# Editing a nanobody against the histidine utilization repressor

The target is the histidine utilization repressor from Enterobacteriaceae: MYSSRSRSAPAPFYETVKQDICKKIADGVWQPHDRIPSEAELVAQYGFSRMTINRALRELTDEGWLVRLQGVGTFVAEPKRPVRAV

The starting nanobody, numbered sequentially along its chain: QVKLQQSGGGLVQPGGSLRLSCAASESVSGGYIMGWYRQAPGNQRELVATIFAGGVTNYADSVKGRFTISRDNAKNTVYLQMNNLEPGDTAVYYCNLELGSADGDGDIYWGQGTQVTVSS

Predicted structure:
């Protein structure tokens, strides 16, 4: 008899999408200032609902990974760097 | 009540190749994630590769460039092509399927496991 169900719930799909996008940025698939696929393209590429993708993108933007320019696209943010001050 | 039936695996020499298959007992529509994990004796189960419903893939760093996950939707089957196998790839390989919603209260299903042994 093989196990057909885990004892723990999976992460919400929006969180899994966030993790995947961050890994791709860290791996250099997208560089700072690169335009990432549109929301509609990501819906198709992940196969998840628009609400799921939108939440992932909104949270990544709030967390500083992405910059959304309405009517233009979504871009990888410049990594924060130490500055000489303080 | 989705069941995952695995096939493939076996004994292979270093540098060899194997292809693992995992067939789901039912069509899966909507959002899902399928993947492969592995567990060597004495170790925790670790993620090897994932594929999202829309075709996006992701790989553990240790297998990147050597393993390829793919899917045949018509057969409800996911594959793991493993090339340039190393003794460190020796493990029991498990496929899984996550069916879920945006809320994260979906289900996880596991296959029965397939032994892969890389030894000279």
């Amino acid at each position: 008899m093989y196990s057909s169900r885990s004892r723990s719930a999976p992460a919400p799909f929006y969180e899994t999408v966030k993790q995947d996008i961050c890994k791709k940025i860290a791996d250099g698939v997208w560089q700072p200032h690169d335009r990432i696929p549109s929301e509609a393209e990501l819906v198709a590429q992940y196969g998840f609902s628009r609400m799921t993708i939108n939440r992932a993108l909104r949270e990544l933007t709030d967390e500083g990974w992405l910059v959304r320019l309405q009517g233009v696209g979504t871009f990888v943010a410049e990594p924060k760097r130490p500055v000489r001050a303080v | 009540q989705v069941k995952l039936q695995q096939s493939g695996g076996g004994l292979v020499q270093p540098g060899g190749s194997l292809r693992l298959s995992c067939a789901a007992s039912e069509s899966v529509s909507g959002g899902y994630i399928m993947g492969w994990y592995r567990q060597a004796p004495g170790n925790q189960r670790e993620l090897v590769a994932t594929i999202f419903a829309g075709g996006v893939t992701n790989y553990a760093d240790s297998v990147k460039g050597r393993f390829t996950i793919s899917r045949d939707n018509a057969k409800n089957t996911v594959y793991l092509q493993m090339n340039n196998l190393e003794p460190g790839d020796t493990a029991v390989y498990y496929c899984n399927l996550e069916l879920g919603s945006a809320d994260g209260d979906g289900d996880i299903y596991w296959g029965q496991g397939t032994q892969v042994t890389v030894s000279s």

All structures and effects on binding here are computed estimates, untested by experiment.

## 1. Two edits in CDR2

Are Ala53 to Ser and Val56 to Ile an upgrade on the starting nanobody? Ala53 makes a backbone hydrogen bond with the target's Tyr46, while Val56 makes one with Gln45 and rests against both residues.

Yes, the pair is a predicted upgrade and becomes the current lead. Ser53 hydrogen-bonds to the target's backbone at Tyr46 and Gly47, and Ile56 keeps the packing without the backbone bond. Some contacts with the target's Lys23 and Lys24 disappear. The added hydroxyl or the larger hydrophobic side chain could explain the gain.

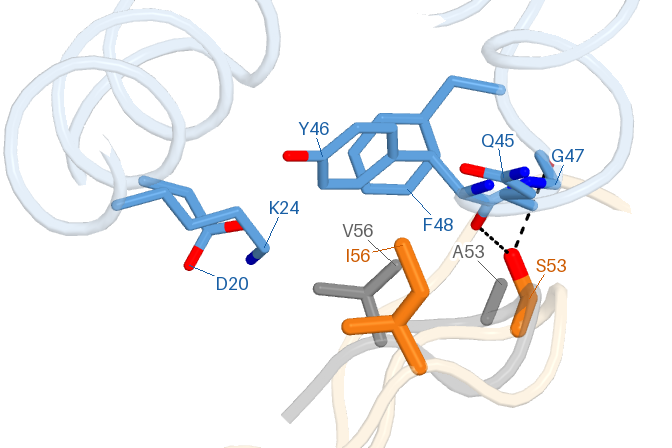
Ala53 to Ser and Val56 to Ile by the target's Gln45, Tyr46 and Gly47, with old side chains gray, new ones orange and target residues blue. Throughout, dashed lines are the polar contacts of just the one model drawn; the text goes by what most predictions agree on, which may be fewer bonds.

## 2. Two edits in CDR1

The binder's Gly31 grazes the target's Phe13, Gly47 and Phe48, and Ile33 sits against Phe13, Thr16 and Phe48. How do Gly31 to Glu and Ile33 to Thr alter the interaction?

The predicted interaction is greatly diminished, with no reliable bound structure. Both edits bring polar groups to an aromatic patch, which probably suits it poorly, though their effects cannot be separated.

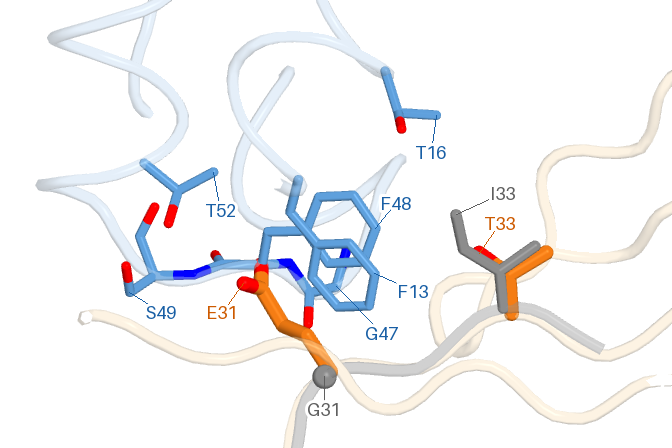
Gly31 to Glu and Ile33 to Thr, laid onto the earlier pose near the target's Phe13, Thr16 and Phe48.

## 3. One glycine in, one out

Would you expect Ser53 to Gly and Gly106 to Thr to help the binder engage? Ser53 bonds to the target's backbone at Tyr46 and Gly47, while Gly106, in CDR3, only brushes Ala9 and Pro10.

No, predicted engagement seems unaffected. The pose shifts, Gly53 makes a backbone bond with Tyr46, and Thr106 meets the target's Pro10 and Phe13. That packing may offset the lost hydroxyl.

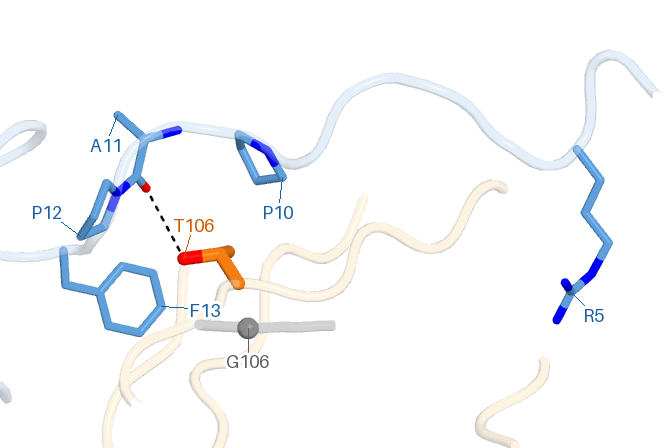
Gly106 to Thr near the target's Pro10 and Phe13.

## 4. Charges in CDR3

The binder's Ser101 skims the target's Phe13, and Ala102 skims Tyr14 and Thr52. Would a variant with Ser101 to Arg and Ala102 to Glu outcompete the current lead?

Plausibly not; they look evenly matched in the model. Arg101 finds no stable partner, while Glu102 hydrogen-bonds to the target's Ser49 and Thr52 and touches Met51. Those bonds may only repay the cost of pulling a charge out of water.

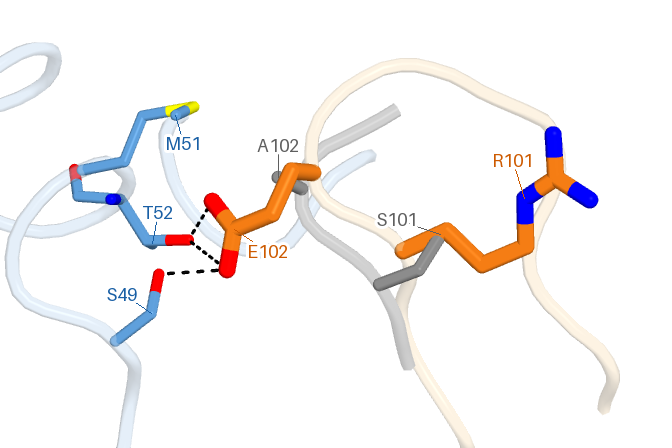
Ser101 to Arg and Ala102 to Glu, with the target's Ser49, Met51 and Thr52.

## 5. Leucine and methionine

Do Gly31 to Leu and Glu98 to Met make the nanobody bind better? Gly31 lies at the edge of the target's Phe13 and Phe48, and Glu98, in CDR3, makes slight contact with Pro10 and Phe13.

No, it is predicted to bind far worse, and no convincing complex forms. Hydrophobic side chains seem a natural match for this surface, but either edit might disturb the loops that present them.

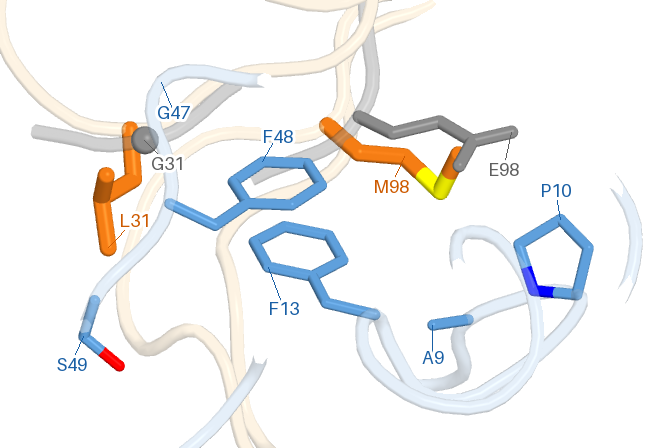
Gly31 to Leu and Glu98 to Met near the target's Pro10, Phe13 and Phe48.

## 6. An amide at position 53

The binder's Ser53 hydrogen-bonds to the target's backbone at Tyr46 and Gly47. Is Ser53 to Gln an upgrade over the current lead?

No, it's a predicted downgrade. Gln53 leans on Gly47 without those bonds, and a new salt bridge between the binder's Lys64 and the target's Asp27 does not compensate. Glutamine is probably too long to bond with a backbone this close.

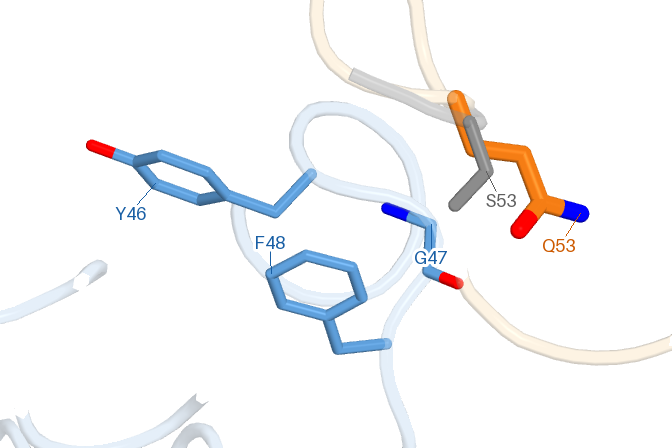
Ser53 to Gln beside the target's Tyr46 and Gly47.

## 7. A ring at position 53

What does Ser53 to Tyr do to the interaction? It replaces the same serine, bonded to the target's Tyr46 and Gly47, with a hydroxyl carried on a ring.

The modeled interaction is sharply diminished, leaving no trustworthy pose. Together with glutamine, this suggests that the position has room only for small residues.

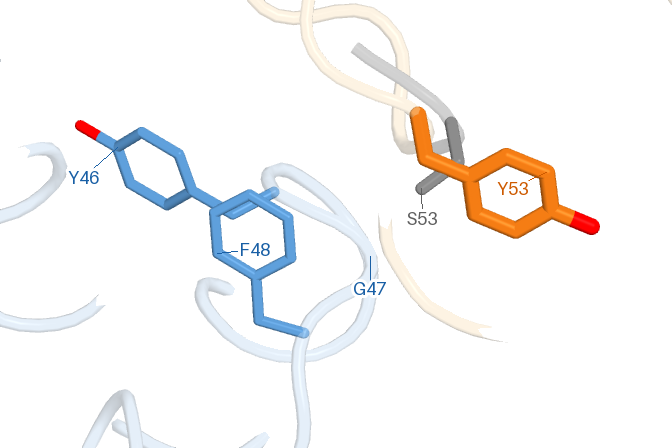
Ser53 to Tyr beside the target's Tyr46, Gly47 and Phe48.

## 8. Swapping CDR2 hydrophobics

The binder's Phe52 nestles against the target's Thr16, Tyr46 and Phe48, and Ile56 against Gln45 and Tyr46. Should Phe52 to Ile and Ile56 to Met help?

No, they should severely hinder engagement, as the prediction yields no dependable complex. Losing a flat ring among the target's aromatics is a likely cause, but the flexible methionine may contribute.

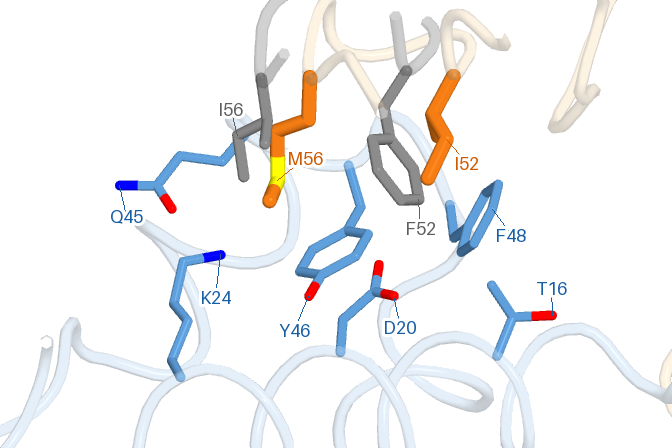
Phe52 to Ile and Ile56 to Met near the target's Thr16, Gln45, Tyr46 and Phe48.

## 9. Tyrosine and lysine

Would Ile33 to Tyr with Gly106 to Lys outcompete the current lead? Ile33 fits against the target's Phe13, Thr16 and Phe48, while Gly106 hardly reaches Ala9 and Pro10.

No, it is predicted to lose badly, without settling into a credible pose. Tyrosine may overfill the space isoleucine occupies, or lysine may sit poorly by a nonpolar stretch of the target.

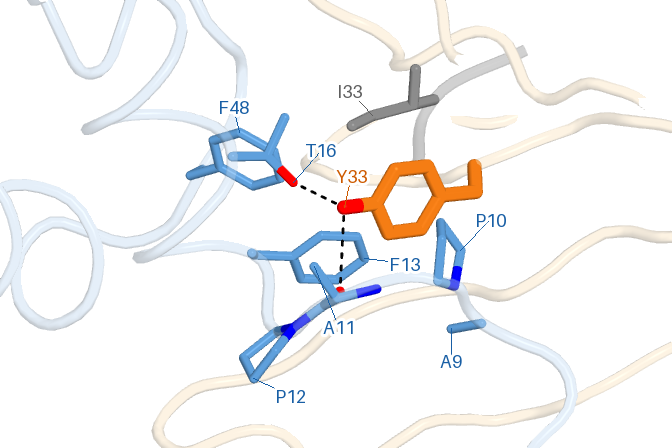
Ile33 to Tyr near the target's Phe13, Thr16 and Phe48.

## 10. Two methionines in CDR1

The binder's Gly31 and Tyr32 both lightly touch the target's Phe13 and Phe48. Do Gly31 to Met and Tyr32 to Met improve binding?

No, predicted binding falls steeply. Met31 now presses on both phenylalanines, and Met32 remains peripheral. The contacts don't explain the drop.

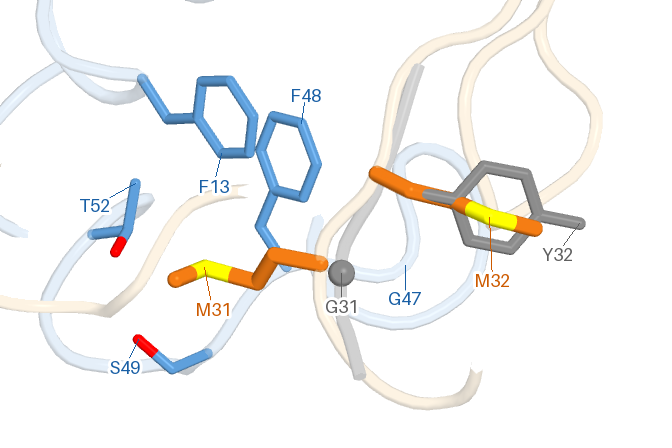
Gly31 to Met and Tyr32 to Met by the target's Phe13 and Phe48.

## 11. A ring at position 31

Is Gly31 to Phe an upgrade? The binder's glycine only grazes the target's Phe13, Gly47 and Phe48, two of which offer rings to pair with.

No, it's a large predicted downgrade, with no reliable docking. This edit comes alone, so the effect belongs to position 31, where a rigid ring may be hard to accommodate.

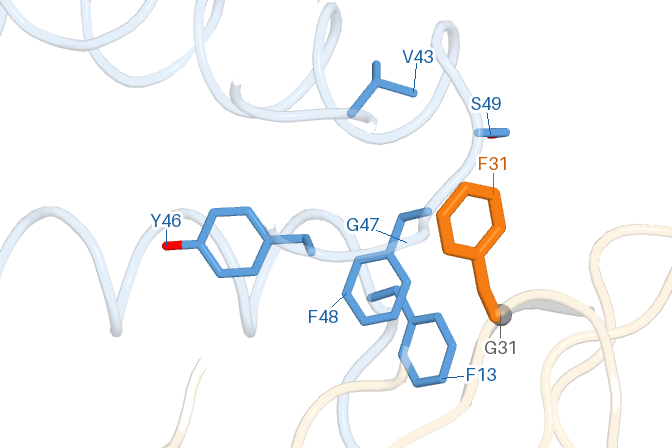
Gly31 to Phe, laid onto the earlier pose near the target's Phe13, Gly47 and Phe48.

## 12. Polar edits in CDR3

The binder's Gly106 brushes the target's Ala9 and Pro10, and Ile108 rests on Pro10. How do Gly106 to Asn and Ile108 to Glu change the interaction?

The predicted interaction is enhanced, and both edits join the current lead. Asn106 contacts Pro10 and Phe13 and hydrogen-bonds to the backbone of the target's Ala11, while Glu108 stays on Pro10. The binder's Ser53 also gains a backbone bond with the target's Tyr46. The amide plausibly anchors CDR3, though glutamate may share the credit.

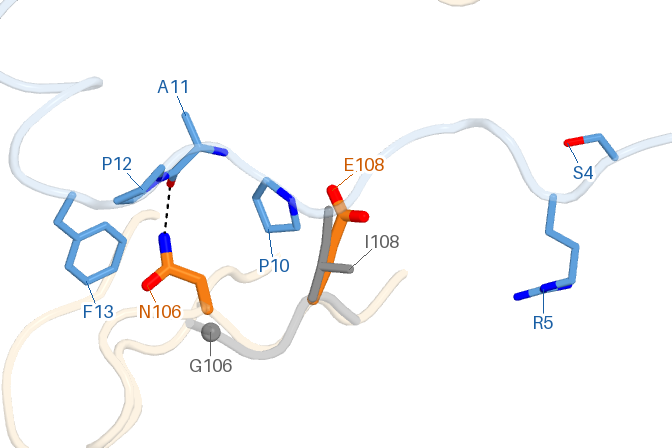
Gly106 to Asn and Ile108 to Glu along the target's Pro10, Ala11 and Phe13.

## 13. Lysine at position 31

Would you expect Gly31 to Lys to help? It puts a long, flexible cation where the binder only skims the target's Phe13, Gly47 and Phe48.

No, it should hinder engagement, according to the model. Lys31 lies against both phenylalanines, and CDR2 gains contacts with the target's Lys23 and Lys24. These additions leave the decline unexplained.

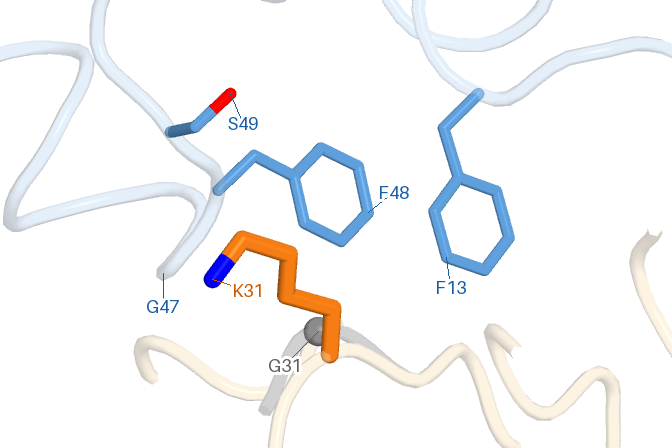
Gly31 to Lys near the target's Phe13 and Phe48.

## 14. Positions 106 and 108

The binder's Asn106 bonds to the target's Ala11 and touches Pro10 and Phe13, while Glu108 touches Pro10. Would Asn106 to Asp with Glu108 to Ile outcompete the current lead?

No, the prediction is that it would lose. Asp106 keeps only Pro10, and the restored Ile108 meets the target's Ser8 and Pro10. Aspartate's side chain cannot donate a hydrogen bond as asparagine's can, which may matter, although reverting position 108 could also cost something.

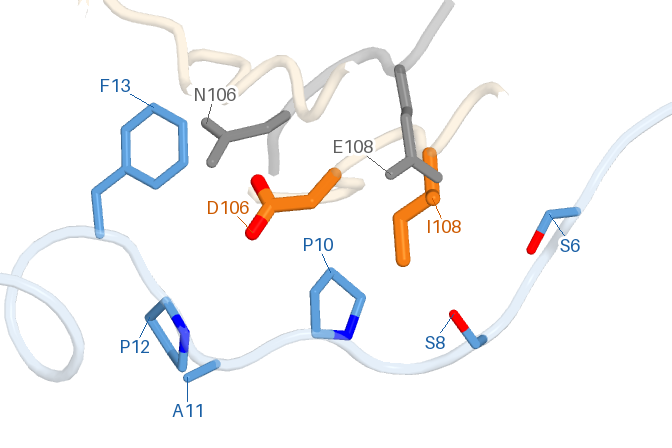
Asn106 to Asp and Glu108 to Ile near the target's Ser8, Pro10, Ala11 and Phe13.

## 15. Serine at position 58

Does Asn58 to Ser make the nanobody bind better? This CDR2 asparagine hydrogen-bonds to the target's Asp20.

Yes, predicted binding goes up, and this variant becomes the current lead. Ser58 keeps the Asp20 bond. The binder's Thr57 and Tyr59 gain backbone hydrogen bonds to the target's Lys24 and Lys23 respectively, and Ile56 reaches Lys24, although Asn106 slips off Pro10. The shorter side chain probably lets CDR2 settle closer to the target's helix.

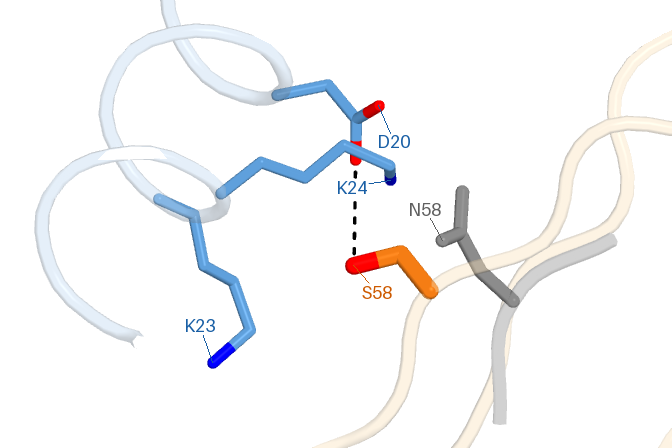
Asn58 to Ser with the target's Asp20, Lys23 and Lys24.

## 16. Arginine at position 31

The binder's Gly31 still just reaches the target's Phe13, Gly47 and Phe48. Is Gly31 to Arg an upgrade?

No, it's a sideways move in the model. Arg31 lies against both phenylalanines, and the binder's Glu98 gains contact with Phe13. Size alone therefore cannot explain the earlier losses here. Arginine's flat, charged tip may suit the rings, though the lead has also changed since those variants.

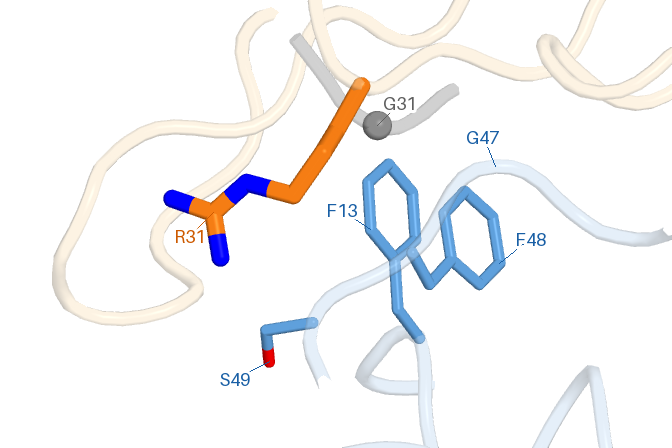
Gly31 to Arg near the target's Phe13 and Phe48.

## 17. Valine at position 99

How does Leu99 to Val affect the interaction? This CDR3 leucine has only glancing contact with the target's Phe13.

It leaves the predicted interaction essentially unaltered. Val99 is just as marginal, so shortening the side chain probably sacrifices little.

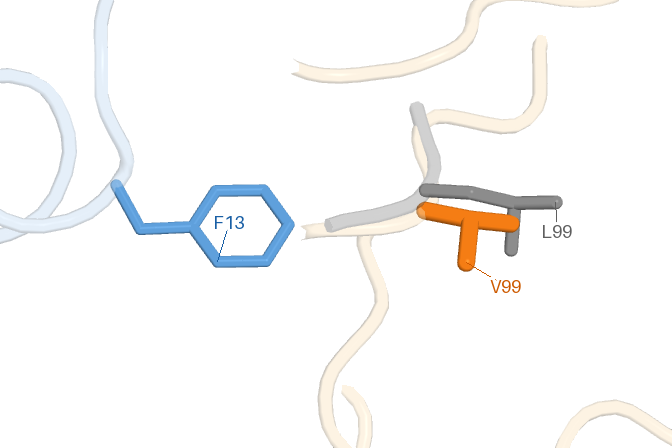
Leu99 to Val near the target's Phe13.

## 18. Removing a CDR1 hydroxyl

The binder's Tyr32 sits at the fringe of the target's Phe13 and Phe48. Should Tyr32 to Phe help?

No, modeled engagement seems unaffected. Phe32 keeps the same light contacts, suggesting that the hydroxyl contributes little.

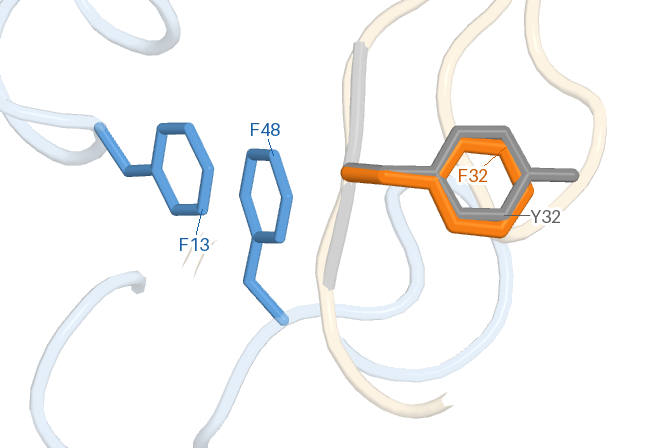
Tyr32 to Phe near the target's Phe13 and Phe48.

## What this target wants

The best design is variant 15, predicted to bind far better than the start. It carries Ala53 to Ser, Val56 to Ile, Asn58 to Ser, Gly106 to Asn and Ile108 to Glu.

Its sequence is: QVKLQQSGGGLVQPGGSLRLSCAASESVSGGYIMGWYRQAPGNQRELVATIFSGGITSYADSVKGRFTISRDNAKNTVYLQMNNLEPGDTAVYYCNLELGSADGDNDEYWGQGTQVTVSS

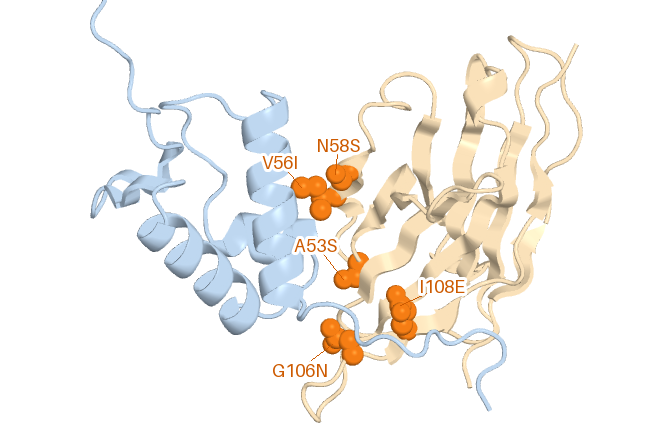
The final complex, with the target pale blue, the binder pale orange and the changed side chains as orange spheres.

The predictions favor a hydrophobic center, with the binder's Ile33 and Phe52 covering the target's Phe13, Thr16, Tyr46 and Phe48. Every variant replacing either fares far worse, though always alongside another edit.

Around that center, they favor a close-fitting CDR2. Small residues at 53 to 55 bond to the target's backbone from Gln45 to Gly47, Ile56 adds packing, and a short donor at 58 meets Asp20. The framework's Asp61 and Lys64 pair with the target's Lys23 and Asp27. In CDR3, the preferred combination is a neutral amide at 106, bonding to the target's Ala11, with glutamate at 108 against Pro10.

The modeled results argue against bulk at binder position 53 and against filling the apparent gap at Gly31, where no replacement improves on glycine and only arginine matches it.